# Refining a nanobody against a carboxymuconolactone decarboxylase family protein

A serine at the end of a helix, just ahead of two glycines, marks this site on the target, a carboxymuconolactone decarboxylase family protein from an Ignavibacteria bacterium. The binder is a nanobody. Every structure and every effect on binding described here is computed, not measured.

Target sequence: MNFKHNTAEIKGISRLASAIASDDLIKVRHEIENCITTVNLEMIYEAILQSYLFCGFPAVIETLRIFNELSGGYFKEKEKFDPDNFEARGIKNCRSIYKSNFDKLISNMERFSPDIKQWMIIEGYGKVMGRSGLNLLEREFVNVAVLSTRYYENQLYSHLKGCINNGAGKEEIEEVLYSLKGIAKARNIEQACELLHSFKPK

Starting nanobody: QVQLQESGGGLVQPGGSLRLSCIASGRTFSLYVMGWFRQVPGKERTFVSGISLSSGAEYYVNSVKGRFTISRDRAKNTVYLQMNSLKPEDTAVYYCAARERNKAFKYWGQGTQVTVSS

A model of the two together, with the target as the first chain:
């Protein structure tokens, strides 16, 4: 799978996603300032939107306020909102991320909460991660950045696997993880790298 | 291609005023925002002010609000930055910058020095 965008752009949106997850608007502003001269604004916009899945609406609304100021009023043309397509799109994306682990994921989520399972598929993987502007691998790097900052090991493990399943090498993932220095806690970055290196050879 | 050319920099005393101009030429129909960045030696360029070429909306960083005013002359493809109540902290090279709708700021002028010193 070829990256739609170069490694520097992926690091930029990953650092921004990590800043949003840290709840530090000074860091968020700094990362947006870096991004608006080096990263396509559509990528920045989509990374900010996707971050609400983990960070909630307040963090994302404040981030959009800053992005609007610093970009000179960027907004993406409204994407067609087609809820009838979200479930099918969500299943497809979720299968691409989990591969052979998809059925186990669904079985576990069904056992915990049929509602959260449905919401993850329809809203998370369908509505949000199915949007244009970032491909699935790029969206996984956003998730990895957030989950490395708000460290939830089980979810981080899954999305690191999702990066690999969608064509990233361990070296590329590690480079992105190290790019989070100064935003995510150093211990979190070290633990994320240890987790990545624990994956068995393919 | 788009070319940007600044003018209007110089030396002023604290509290003084300067007006920067930026003329855009070439394929200017693709531009969506024009504005200004500034750079202090040893630091990265930072956004100062911008104006939407479609809506006329004006954008400012907090440190310059109330002191700087951005405007445009549509007929001349020119953007102005009126800088009032200048402070020593405003000393920098000022770059005119422009972007297309979905792109990073990728068009840059050569820069014009603004020095605020007594």
């Amino acid at each position: 799978m070829n990256f739609k965008h170069n490694t520097a752009e992926i690091k930029g949106i990953s650092r921004l996603a990590s800043a949003i997850a840290s709840d530090d608007l000074i860091k968020v502003r700094h990362e947006i300032e870096n991004c608006i001269t080096t990263v396509n604004l559509e990528m920045i916009y989509e990374a900010i939107l996707q971050s609400y899945l983990f960070c909630g609406f307040p963090a994302v609304i404040e981030t959009l306020r800053i992005f609007n100021e610093l970009s000179g009023g960027y907004f993406k043309e409204k994407e067609k909102f087609d809820p009838d397509n979200f479930e099918a799109r969500g299943i497809k994306n979720c299968r691409s991320i989990y591969k052979s682990n998809f059925d186990k994921l669904i079985s576990n989520m069904e056992r915990f909460s049929p509602d959260i399972k449905q919401w993850m598929i329809i809203e998370g993987y369908g509505k949000v991660m199915g949007r244009s502007g970032l491909n699935l691998l790029e969206r996984e790097f956003v998730n990895v950045a957030v989950l490395s900052t708000r460290y939830y090991e089980n979810q981080l493990y899954s999305h690191l696997k999702g990066c690999i399943n969608n064509g990233a090498g361990k070296e590329e993932i590690e480079e992105v993880l190290y790019s989070l220095k100064g935003i995510a806690k150093a211990r979190n970055i070290e633990q994320a790298c240890e987790l990545l290196h624990s994956f068995k050879p393919k | 291609q788009v070319q940007l050319q600044e003018s209007g920099g110089g030396l002023v005393q604290p509290g003084g005023s300067l007006r920067l101009s930026c003329i855009a030429s070439g394929r200017t129909f693709s531009l969506y925002v024009m504005g200004w960045f500034r750079q202090v030696p040893g630091k990265e360029r930072t956004f100062v002010s911008g104006i939407s070429l479609s809506s006329g909306a004006e954008y400012y960083v907090n440190s310059v609000k109330g002191r700087f005013t951005i405007s445009r002359d549509r007929a001349k493809n020119t953007v102005y930055l009126q800088m009032n109540s200048l402070k020593p902290e405003d000393t920098a090279v000022y770059y005119c910058a422009a972007r297309e709708r979905n792109k990073a700021f990728k068009y840059w002028g050569q820069g014009t020095q603004v020095t605020v010193s007594s």

Residues are numbered sequentially along each chain, not by an antibody scheme. Every replacement is in the nanobody, and each variant is built from and compared with the reference, the best design so far.

## Variant 1

Q: Lys103 in CDR3 only grazes target Asn40 and Leu41. Is Lys103→Ser bad news for binding?

A: No, good news: predicted binding rises, and Ser103 joins the reference. Serine just brushes target Leu41, so new contacts do not explain the gain. Shedding a long, flexible side chain that does little may help.

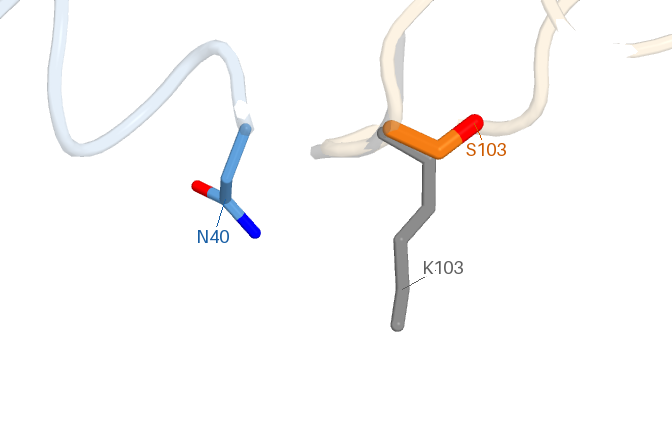
Lys103→Ser near target Asn40, with the old side chain gray, the new one orange and the target blue. In every panel, a dashed line is a polar contact in that particular model; some don't hold up in repeat predictions, and the text doesn't count them.

## Variant 2

Q: In CDR3, Ala104 rests on target Thr37 and Thr38. Phe105 lies against target Ile36 and Ser71 and shares a backbone-to-backbone hydrogen bond with that isoleucine. With Ala104→Ser and Phe105→Leu, would you expect a stronger or weaker binder?

A: Much weaker, by prediction, so the reference stands. No reliable bound arrangement emerges. Losing the aromatic ring or adding polarity at 104 could be responsible.

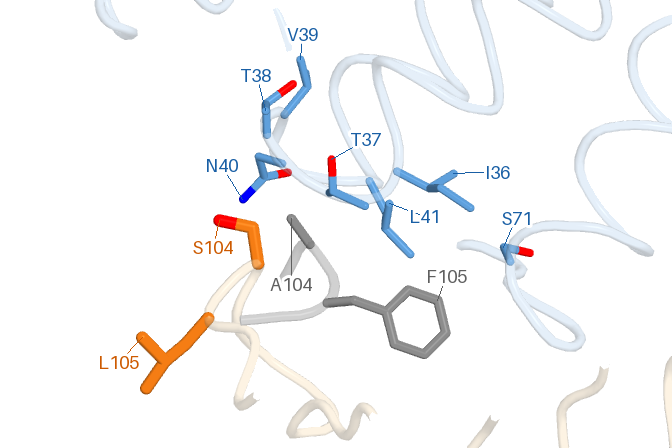
Ala104→Ser and Phe105→Leu, overlaid on the reference pose, near target Ile36, Thr37, Thr38 and Ser71.

## Variant 3

Q: Ala104 still meets the two target threonines, and Phe105 target Ile36 and Ser71. What is the binding outcome of Ala104→Val with Phe105→Leu?

A: A large predicted reduction, and neither is kept. The nanobody again cannot be placed with confidence. Leu105, shared with the previous variant, is a natural suspect, although it is not tested alone.

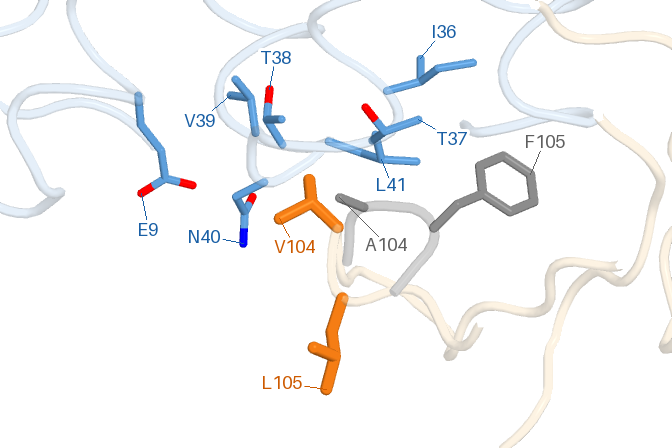
Ala104→Val and Phe105→Leu, overlaid on the reference pose, beside target Ile36 through Leu41.

## Variant 4

Q: Ser52 in CDR2 has no consistent contact with the target. Does Ser52→His make the nanobody a weaker binder?

A: Yes, it is modelled as weaker, and serine stays. Histidine finds no steady partner either, so contacts leave the loss unexplained. Its bulk might disturb neighbouring nanobody residues.

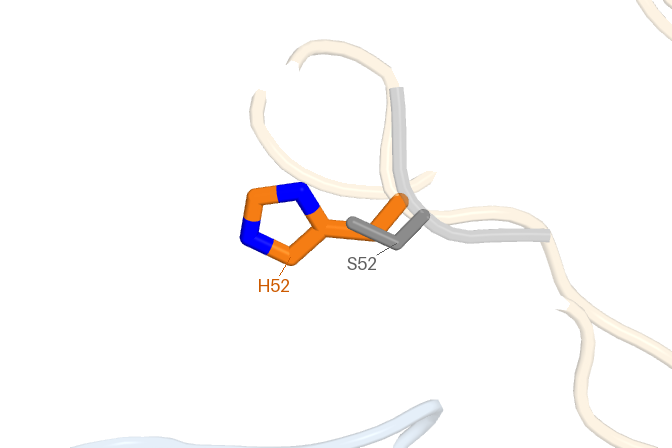
Ser52→His, with no target residue close enough to be drawn.

## Variant 5

Q: Arg99 in CDR3 leans on target Leu41 and hydrogen-bonds to the backbone of target Ser71. Assume Arg99→Asn is introduced. Is binding predicted to drop?

A: Yes, it is predicted to drop steeply, so Arg99 remains. The model settles on no dependable complex. Arginine combines a long hydrocarbon stem with a tip rich in hydrogen-bond donors, and asparagine is probably too short to bridge the same two residues.

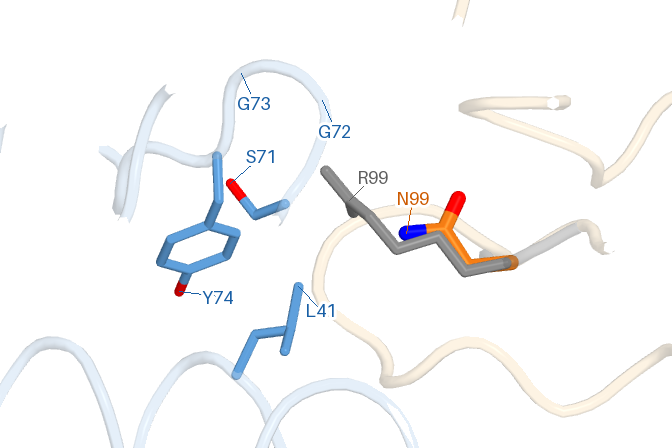
Arg99→Asn, overlaid on the reference pose, near target Leu41, Ser71 and Tyr74.

## Variant 6

Q: Tyr59 in CDR2 covers target Gly72 and Gly73, while Phe105 engages target Ile36 and Ser71. Is Tyr59→Asn with Phe105→Trp bad news for binding?

A: Yes, predicted binding suffers, and the pair is dropped. Asn59 touches target Gly72 and hydrogen-bonds to its backbone, but loses Gly73. Trp105 keeps the old contacts and adds a hydrogen bond to the backbone of target Leu70. Glycines leave backbone exposed for a flat ring to lie on, so removing the ring at 59 may cost more than the new bonds repay. The two effects are not separated.

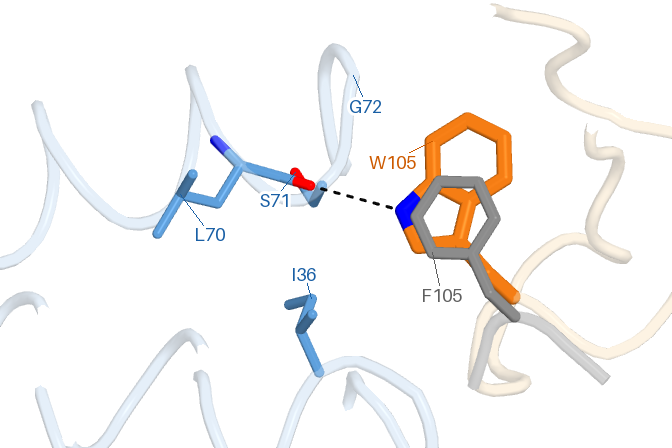
Phe105→Trp among target Ile36, Leu70, Ser71 and Gly72.

## Variant 7

Q: Ser54 in CDR2 makes no lasting target contact, and Phe105 sits against target Ile36 and Ser71. Would Ser54→Lys with Phe105→Tyr give a stronger or weaker binder?

A: Stronger, as computed, and both enter the reference. Tyr105 preserves the packing and the backbone bond to target Ile36, and adds hydrogen bonds to the backbones of target Leu70 and Ser71. A helix end often offers unpaired carbonyls, which would suit a hydroxyl. Lys54 finds no steady partner, making tyrosine the likelier contributor, though that is unproven.

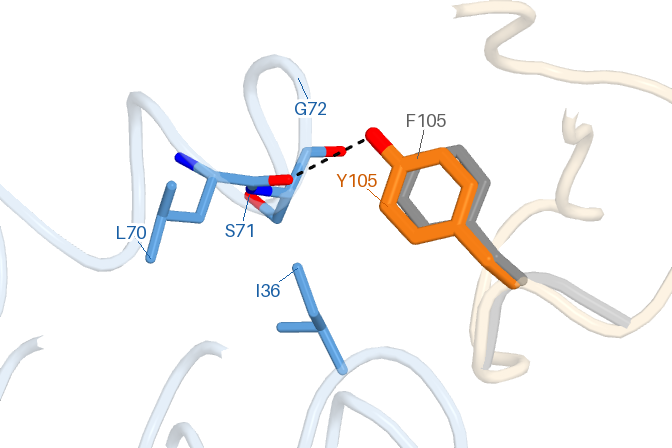
Phe105→Tyr among target Ile36, Leu70, Ser71 and Gly72.

## Variant 8

Q: Ser52 now lightly touches target Gly72, as Ser103 does target Leu41. What is the binding outcome of Ser52→Thr with Ser103→Leu?

A: A large predicted reduction, so both serines stay. Leu103 settles against target Asn40, while Thr52 has no stable contact. Elsewhere, nanobody Val33 loses target Gly72, nanobody Thr46 loses target Glu33, and nanobody Ala104 loses target Thr38. Extra bulk at either position may shift the whole fit.

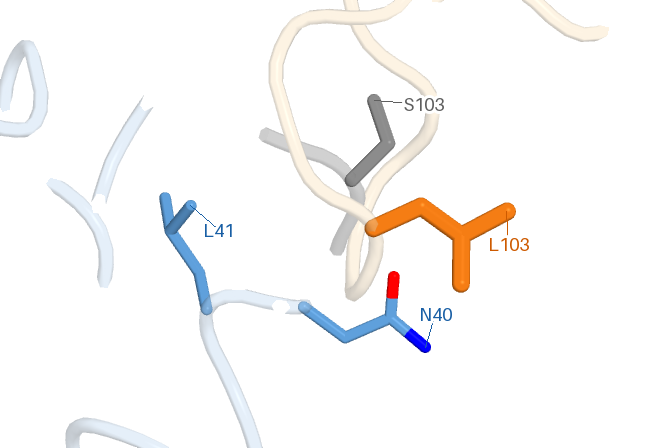
Ser103→Leu beside target Asn40 and Leu41.

## Variant 9

Q: Ala104 now contacts target Thr37, Thr38 and Val39, and Tyr105 links target Ile36, Leu70 and Ser71. Do Ala104→Val and Tyr105→Met make a weaker binder?

A: Yes, far weaker in the prediction, and the reference holds. There is no trustworthy structure to inspect. Methionine lacks both ring and hydroxyl, and branched valine may crowd the threonines, so either could be the cause.

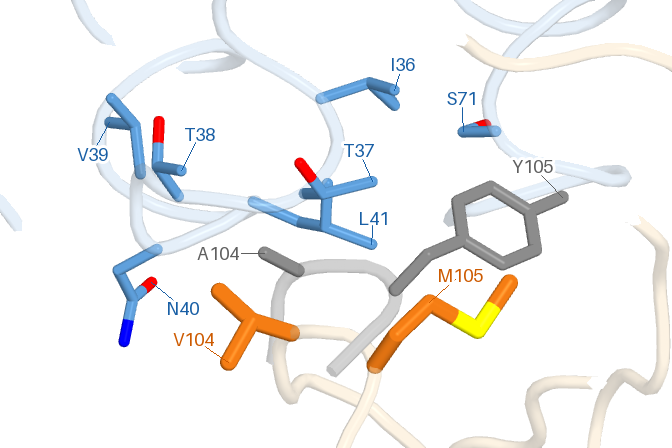
Ala104→Val and Tyr105→Met near target Ile36, Thr37, Thr38, Val39 and Ser71.

## Variant 10

Q: Arg99 spans target Leu41 and Ser71, and Ser103 skims the same leucine. Assume Arg99→Tyr and Ser103→Tyr are introduced. Is binding predicted to drop?

A: Yes, a sharp drop is predicted, and neither carries forward. The binding geometry is uncertain. A rigid ring probably cannot reproduce arginine's reach, and position 103 may have little room for bulk.

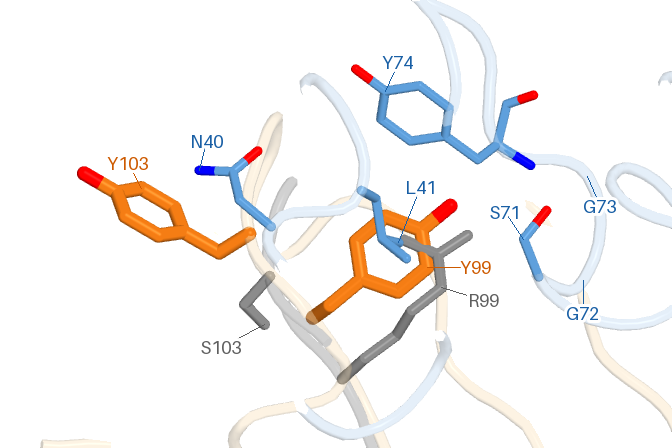
Arg99→Tyr and Ser103→Tyr near target Asn40, Leu41, Ser71 and Tyr74.

## Variant 11

Q: Tyr59 lies across target Asn68, Gly72 and Gly73, while Arg99 holds target Leu41 and Ser71. Is Tyr59→Phe with Arg99→Leu bad news for binding?

A: Yes, predicted binding suffers badly, leaving the reference unchanged. No convincing complex forms in the model. Leucine's side chain cannot hydrogen-bond to target Ser71, and variant 5 suggests that losing arginine could be enough to explain the fall.

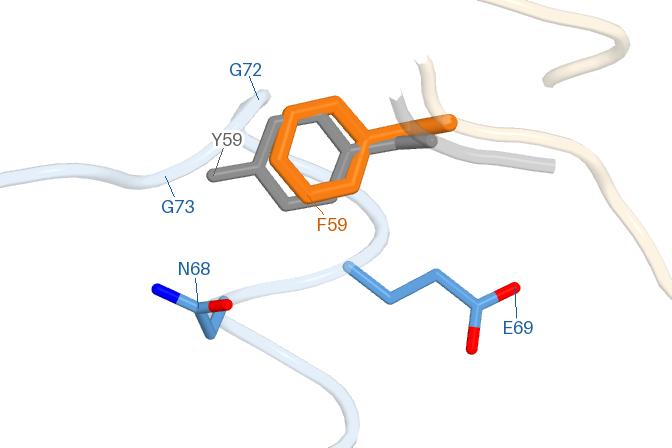
Tyr59→Phe beside target Asn68, Glu69, Gly72 and Gly73.

## Variant 12

Q: Asn102 in CDR3 pairs backbone to backbone with target Leu41 and hydrogen-bonds to target Tyr74. Tyr105 contacts target Ile36, Leu70 and Ser71. Would Asn102→Asp with Tyr105→Trp give a stronger or weaker binder?

A: Neither: predicted binding is comparable, and the reference stays. Asp102 retains both bonds, gains a backbone-mediated hydrogen bond with target Asn40 and presses against target Tyr74. Trp105 keeps tyrosine's contacts except the hydrogen bond to target Ser71, and nanobody Thr46 loses target Glu33. Gains and losses may cancel.

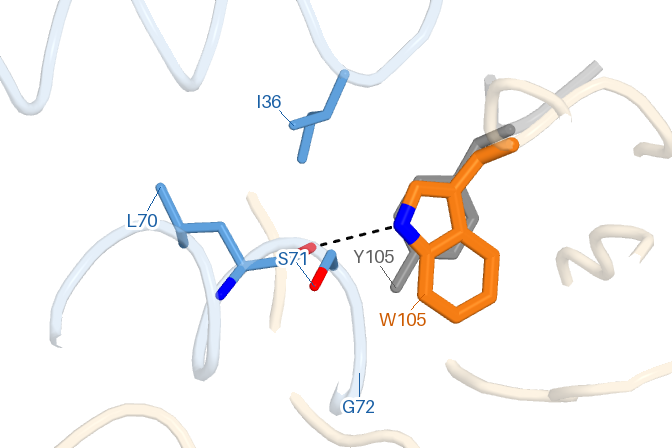
Tyr105→Trp among target Ile36, Leu70, Ser71 and Gly72.

## Variant 13

Q: Tyr59 covers target Asn68, Gly72 and Gly73, and Ala104 nestles against target Thr37, Thr38 and Val39. What is the binding outcome of Tyr59→Phe with Ala104→Pro?

A: A predicted improvement, and both join the reference. Phe59 keeps its neighbours and also reaches target Glu69. Pro104 touches the same residues as alanine. Proline may stiffen CDR3 in its bound shape, and the ring at 59 may sit better without its hydroxyl, but neither can be credited alone.

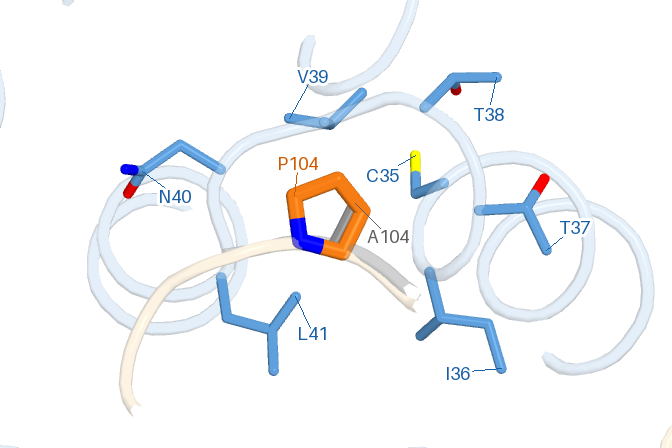
Ala104→Pro beside target Cys35 through Leu41.

## Variant 14

Q: Arg99 bridges target Leu41 and Ser71, and Pro104 meets target Thr37, Thr38 and Val39. Do Arg99→Leu and Pro104→Leu make a weaker binder?

A: Yes, it is computed to be much weaker, and both are discarded. Its placement is too doubtful to assign contacts. The loss fits the other arginine replacements, though leucine may also be too large at 104.

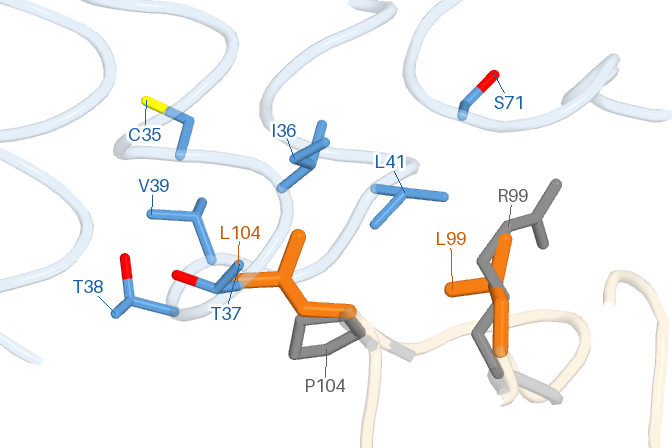
Arg99→Leu and Pro104→Leu, overlaid on the reference pose, near target Thr37, Thr38, Val39, Leu41 and Ser71.

## Variant 15

Q: Ala57 in CDR2 has no regular partner on the target. Assume Ala57→Glu is introduced. Is binding predicted to drop?

A: No, it is predicted to stay about level, and alanine is retained. Glu57 makes only glancing contact with target Asn68, so its charge probably remains mostly in solvent.

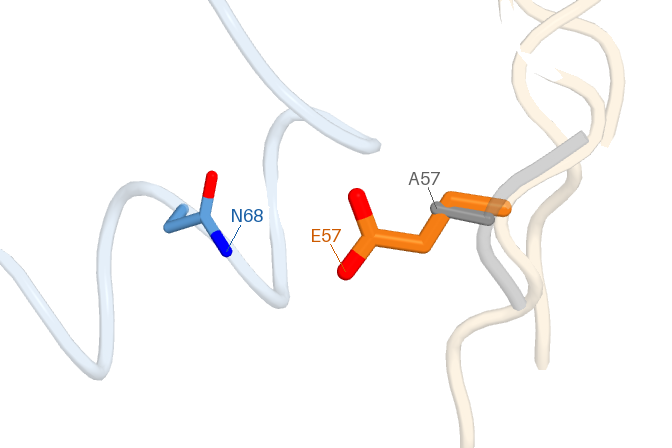
Ala57→Glu near target Asn68.

## The resulting design and its interface

The best design is variant 13, which carries Ser54→Lys, Tyr59→Phe, Lys103→Ser, Ala104→Pro and Phe105→Tyr. It is predicted to bind far better than the start, with a confidently modelled interface.

Final nanobody: QVQLQESGGGLVQPGGSLRLSCIASGRTFSLYVMGWFRQVPGKERTFVSGISLKSGAEFYVNSVKGRFTISRDRAKNTVYLQMNSLKPEDTAVYYCAARERNSPYKYWGQGTQVTVSS

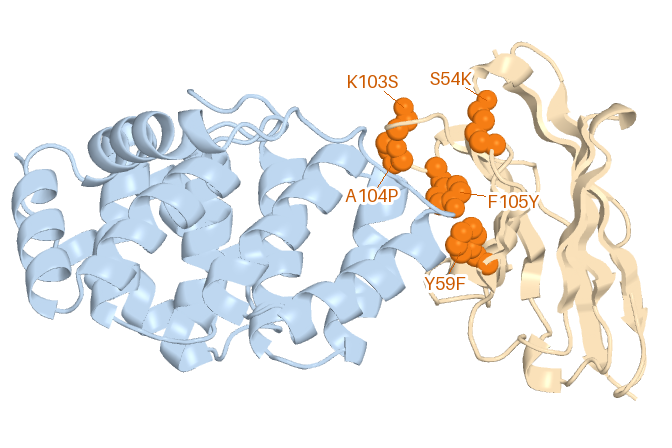
The whole final complex, with the target pale blue, the nanobody pale orange and side chains that differ from the start as orange spheres.

CDR3 carries most of the interface. The predictions favor arginine at 99, reaching target Leu41 and Ser71, and an aromatic ring at 105, ideally a tyrosine that bonds to the helix end. They also favor compact proline at 104, small serine at 103 and, in CDR2, phenylalanine at 59 over the target's glycines. Nanobody Asn102 bonds to target Leu41 and Tyr74, and nanobody Arg101 forms a salt bridge with target Glu77. The nanobody's Val33, Phe37, Phe47 and Trp108 supply surrounding packing.

The predictions argue against replacing Arg99 or enlarging Ser52. Aliphatic residues at 105, bulky ones at 103, asparagine at 59, and serine, valine or leucine at 104 also look best avoided, although that evidence comes only from paired replacements.